Side-Chain Recognition Between an Antibody Fv and a T9SS Target Domain

The starting design is an antibody Fv that sits across several strands and an adjoining loop of its target, a T9SS C-terminal target domain-containing protein from Ignavibacteriales. All structures and outcomes described here are computed predictions, with no experimental check.

Target: MRMDGNIMSIWTALIDDSQLATGIEQEQHVPSEFRLYQNYPNPFNPETTISYDLKEPAHIQLKVYNVLGLEIATLVDESKQPGNYKVTVNARHLERSREMASGVYVYRLTTGKSEAVCKMVYLK

Starting design: VH: DVQLKQSGPGLVQPSQSLSITCTVSGFSLTKYDVHWVRQSPGKGLEWLGVISRGGEPRYNAAFISRLTISKDNSKSQVFFKMNSLQANDTGIYYCGRERYPGRMDYWGQGTSVTVSS VL: DIQMTQTTSSLSASLGDRVTISCRASQDIGRYLNWYQQKPDGTVKLLIYYASDLQSGVPSRFSGSGSGTDYSLTISNLEQEDIATYFCQQTDDDPLTFGGGTKLEIK

Residues are numbered sequentially along each chain, not by an antibody numbering scheme. Heavy-chain K31, Y32 and R99 meet the target's E71, D77 and E78, respectively, while heavy-chain Y100 lies between the strands and the loop. Light-chain Y32 and Y50 rest on the strands, and light-chain D92 and D94 pair with R92 and R96 in the target's loop.

The first mutant changes Y to F at heavy-chain position 100, in CDR-H3. The tyrosine packs against the target's L75, V89, H93 and L94 and hydrogen-bonds to the backbone of N90. With this replacement in place, the binder is predicted to underperform the starting design. The phenylalanine lies along target residues T74 to D77 instead, and heavy-chain V50 and R53 pick up contacts. The missing hydroxyl probably serves to hold the ring in its original site.

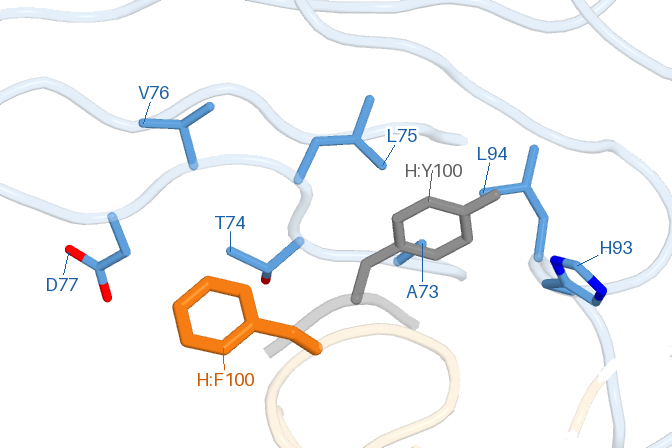
Y to F at heavy-chain position 100, with the old side chain gray, the new one orange, and target residues including L75, H93 and L94 blue. In every panel, a dashed line is a polar contact in that particular model; a bond that most other predictions lack is treated as absent in the text.

Light-chain Y32, in CDR-L1, hydrogen-bonds to the target's E47 and packs against N90 and H93. When the binder is modified by Y to D at this position, its predicted affinity falls sharply. No reliable binding arrangement emerges. Aspartate probably offers too little surface, and it brings a negative charge toward E47.

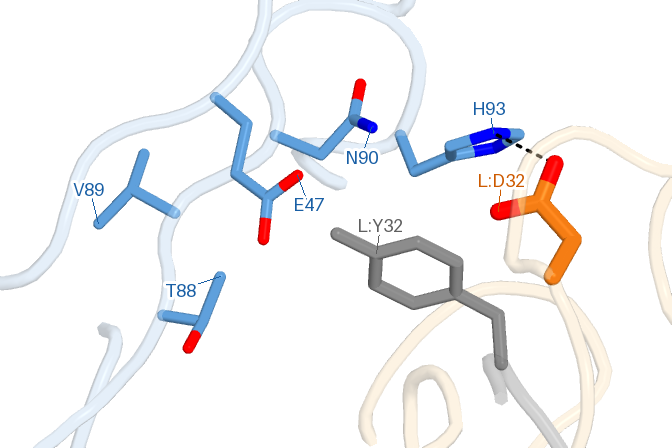
Y to D at light-chain position 32, near target E47, N90 and H93.

The next replacement is D to W at light-chain position 53, a CDR-L2 site with no steady hold on the target. Against the best design so far, it likely loses heavily on predicted binding. The complex has no dependable placement. Lost contacts cannot explain this, although the bulky indole may crowd the edge of the interface.

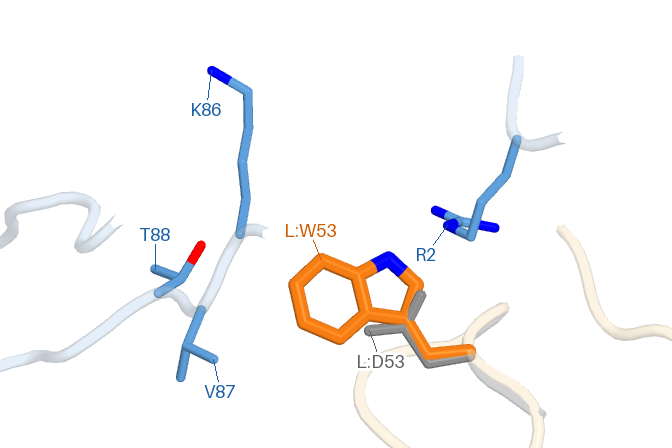
D to W at light-chain position 53, laid onto the earlier pose beside target K86, V87 and T88.

The neighboring light-chain S52 also makes no lasting contact. If we introduce S to E here, predicted binding stays about level. The glutamate finds no partner, which suggests that its charge is too far from the target to matter.

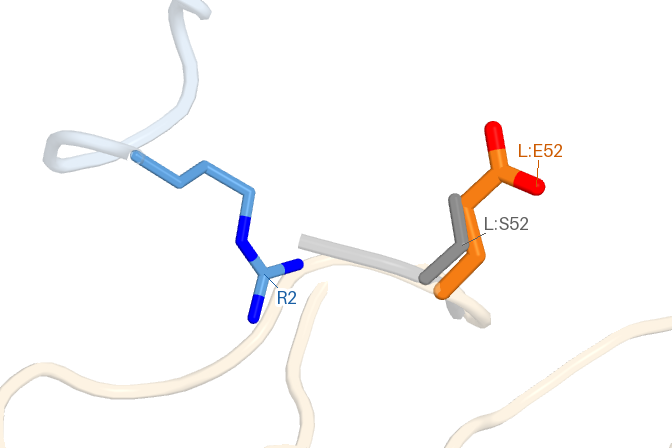
S to E at light-chain position 52, with target R2.

Another mutant takes Y to F at light-chain position 32, removing the hydroxyl that bonds to the target's E47. This replacement greatly weakens the modelled interaction. The binder's position becomes uncertain even though the ring remains, so the hydrogen bond appears to be a major part of the tyrosine's contribution.

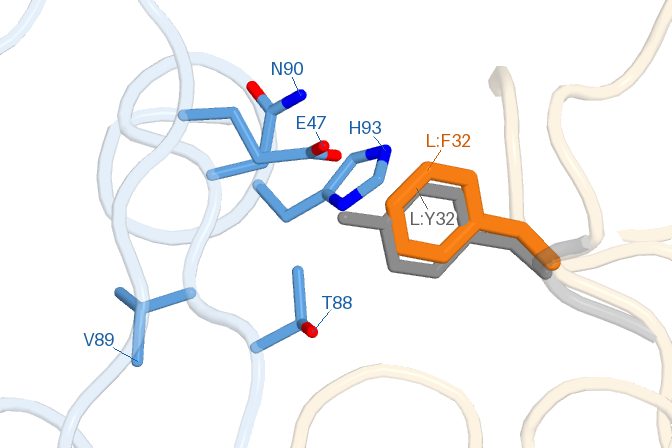
Y to F at light-chain position 32, overlaid on the earlier pose near target E47, N90 and H93.

At light-chain position 53, where aspartate has no regular partner, the next change is D to E. This mutant is expected to keep roughly the affinity of the best design so far. Glutamate likewise stays clear of the target. The site seems to accept a modest acidic side chain, though not a large aromatic one.

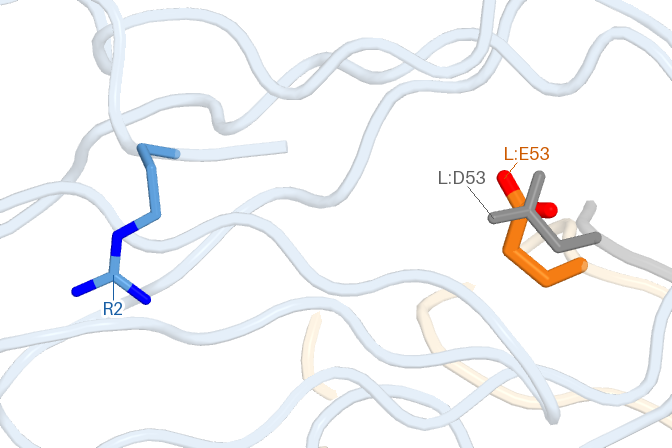
D to E at light-chain position 53, with target R2.

Y to R at light-chain position 32 exchanges the ring lying on the target's N90 and H93 for a flexible cation. The resulting binder is predicted to fall far short of the best design so far, and it takes up no well-defined position. Arginine could in principle pair with the target's E47, but complementary charge apparently cannot substitute for the shape of tyrosine.

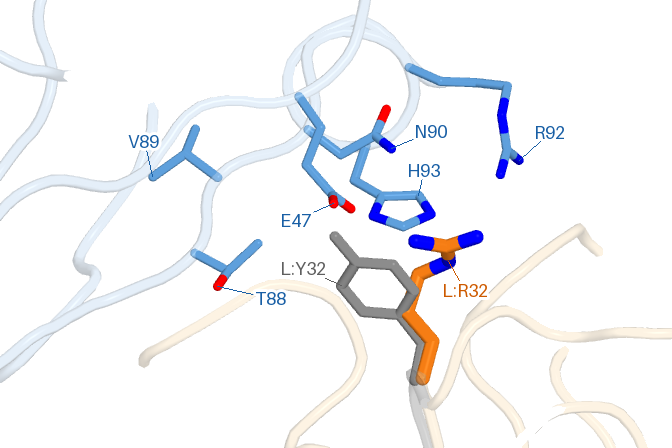
Y to R at light-chain position 32, set on the earlier pose among target E47, N90, R92 and H93.

S to G at light-chain position 52 removes a side chain that stands apart from the target. Computed affinity holds about steady. Glycine makes no contact either, and the tolerance of both glycine and glutamate suggests that this position plays little part in recognition.

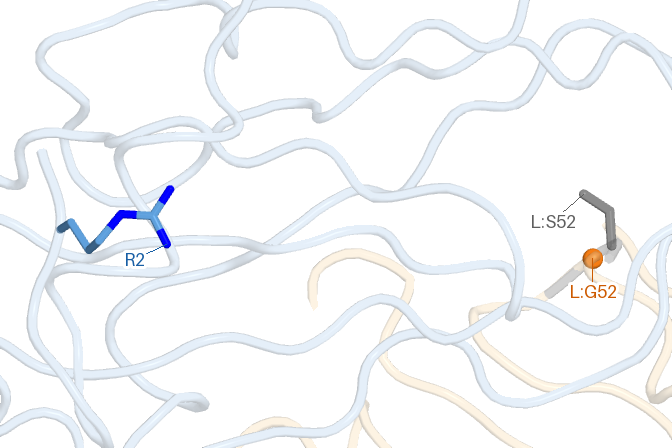
S to G at light-chain position 52, with target R2.

Light-chain D92, in CDR-L3, forms a salt bridge with the target's R92, hydrogen-bonds to H93, and bonds to both through backbone contacts. Changing D to K here likely loses by a wide margin on predicted binding. No convincing complex is obtained. The charge reversal presumably turns attraction into repulsion beside the target's R92 and R96.

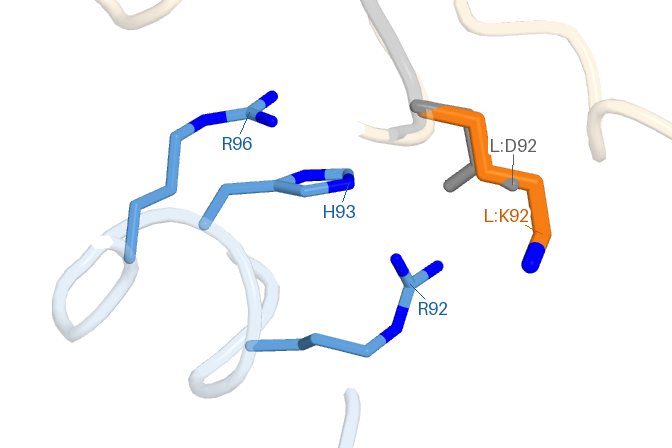
D to K at light-chain position 92, placed on the earlier pose with target R92, H93 and R96.

Light-chain D93 only grazes the target's R92 and R96. If we introduce D to Q, predicted binding is essentially unchanged. The glutamine makes no persistent contact, while heavy-chain Y100 gains one with the target's T88. A negative charge therefore seems dispensable at position 93.

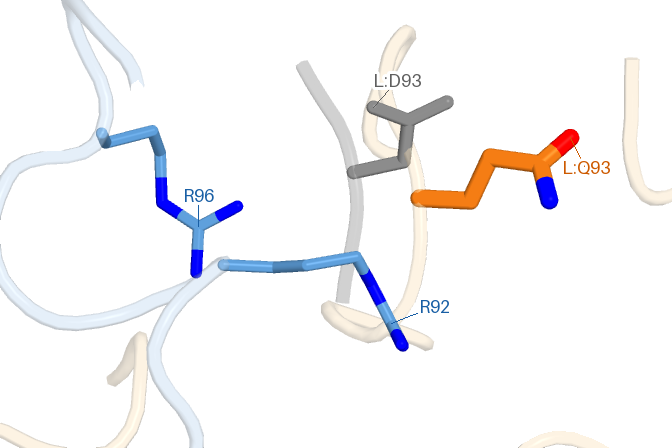
D to Q at light-chain position 93, near target R92 and R96.

D to L at light-chain position 93 puts a hydrocarbon at the same fringe of the two target arginines. It severely weakens the modelled interaction and leaves the docking unresolved. The slight original contacts do not account for this. Since glutamine is tolerated, the site may need polarity more than charge.

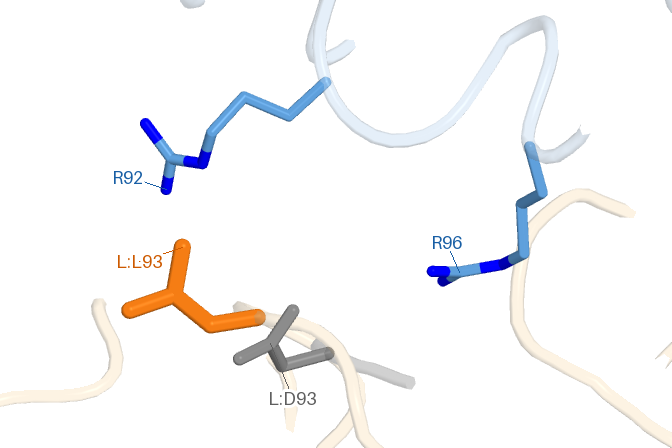
D to L at light-chain position 93, near target R92 and R96.

Y to P at light-chain position 32 replaces the partner of the target's E47, N90 and H93 with a residue that constrains the backbone. This mutant is expected to lose much of its affinity, and it has no trustworthy fit. Like aspartate, phenylalanine and arginine, proline lacks the combined ring and hydroxyl that this site appears to require.

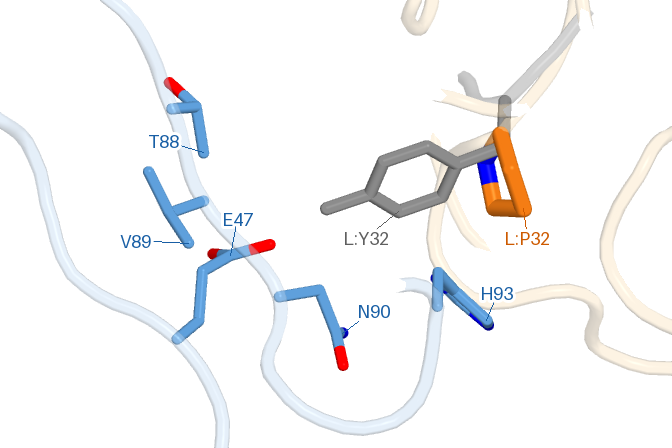
Y to P at light-chain position 32, with target E47, N90 and H93.

Light-chain T91 makes a backbone hydrogen bond with the target's R96. With T to K in place, the binder is predicted to underperform the best design so far. The lysine makes a backbone bond with the target's H93, while light-chain D92 loses its own. It also presses against R96, and the closeness of two positive charges is the likely cost.

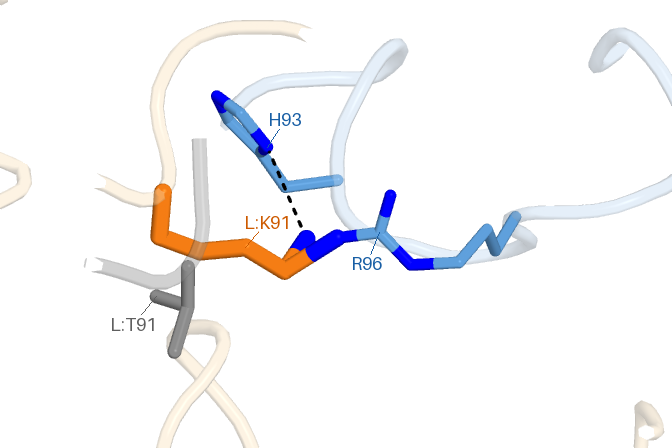
T to K at light-chain position 91, beside target H93 and R96.

Heavy-chain G54, in CDR-H2, has no steady contact with the target. When the binder is modified by G to F, its predicted affinity rises substantially, and this mutant becomes the best design so far. The ring packs against the target's L70, E95 and R98, probably covering surface that glycine leaves open, since even charged side chains have nonpolar stems. Elsewhere, light-chain Y32 gains a hydrogen bond to the target's N90 and light-chain D93 a salt bridge to R92, although heavy-chain D33 comes near the like-charged E95.

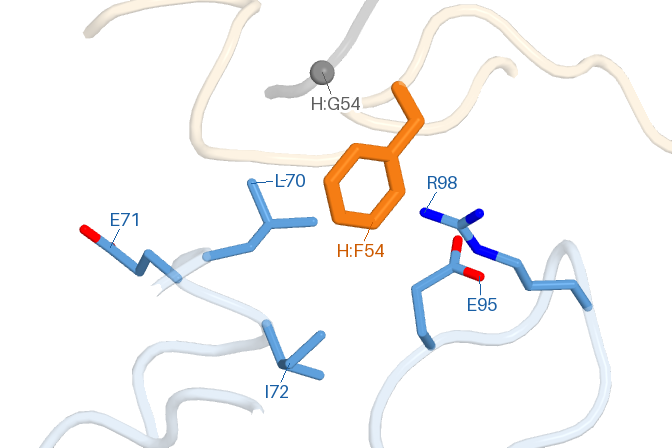
G to F at heavy-chain position 54, among target L70, I72, E95 and R98.

With F54 retained, the next replacement is G to E at heavy-chain position 102, a CDR-H3 residue that just brushes the target's R96. Against the best design so far, it likely wins on predicted binding, and it is carried forward. The glutamate packs against the target's H93 and R96, hydrogen-bonding to the first and forming a salt bridge with the second. Heavy-chain R53 also gains a salt bridge to the target's E95, and light-chain D92 shifts a backbone bond from H93 to R96. Heavy-chain E98 and R58 give up bonds to R96, but the new acid's fit to the basic loop seems to outweigh those losses.

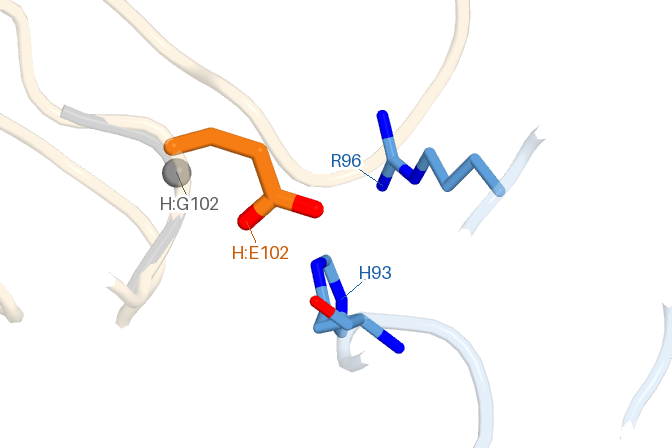
G to E at heavy-chain position 102, beside target H93 and R96.

The best design overall carries heavy-chain F54 and E102 with an unchanged light chain. Its interface is confidently modelled, and its predicted binding is far better than that of the starting design.

Final design: VH: DVQLKQSGPGLVQPSQSLSITCTVSGFSLTKYDVHWVRQSPGKGLEWLGVISRFGEPRYNAAFISRLTISKDNSKSQVFFKMNSLQANDTGIYYCGRERYPERMDYWGQGTSVTVSS VL: DIQMTQTTSSLSASLGDRVTISCRASQDIGRYLNWYQQKPDGTVKLLIYYASDLQSGVPSRFSGSGSGTDYSLTISNLEQEDIATYFCQQTDDDPLTFGGGTKLEIK

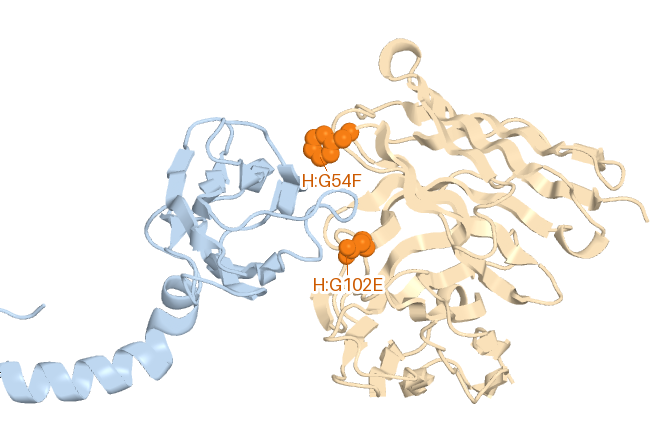
The final complex, with the target pale blue, the binder pale orange, and side chains that differ from the start as orange spheres.

For this target, the predictions favor tyrosines at light-chain 32 and heavy-chain 100, where the rings pack around the target's H93 and the hydroxyls appear to anchor them at E47 and N90. They favor acids facing the target's R92 and R96, as at light-chain 92 and 94 and heavy-chain 102, and a phenylalanine at heavy-chain 54 against the target's I72, E95 and R98. Light-chain 52 has latitude, light-chain 53 accepts either acid, and light-chain 93 appears best kept polar. The predictions argue against replacing either anchoring tyrosine, placing lysine at light-chain 91 or 92, or putting tryptophan at light-chain 53 or leucine at light-chain 93.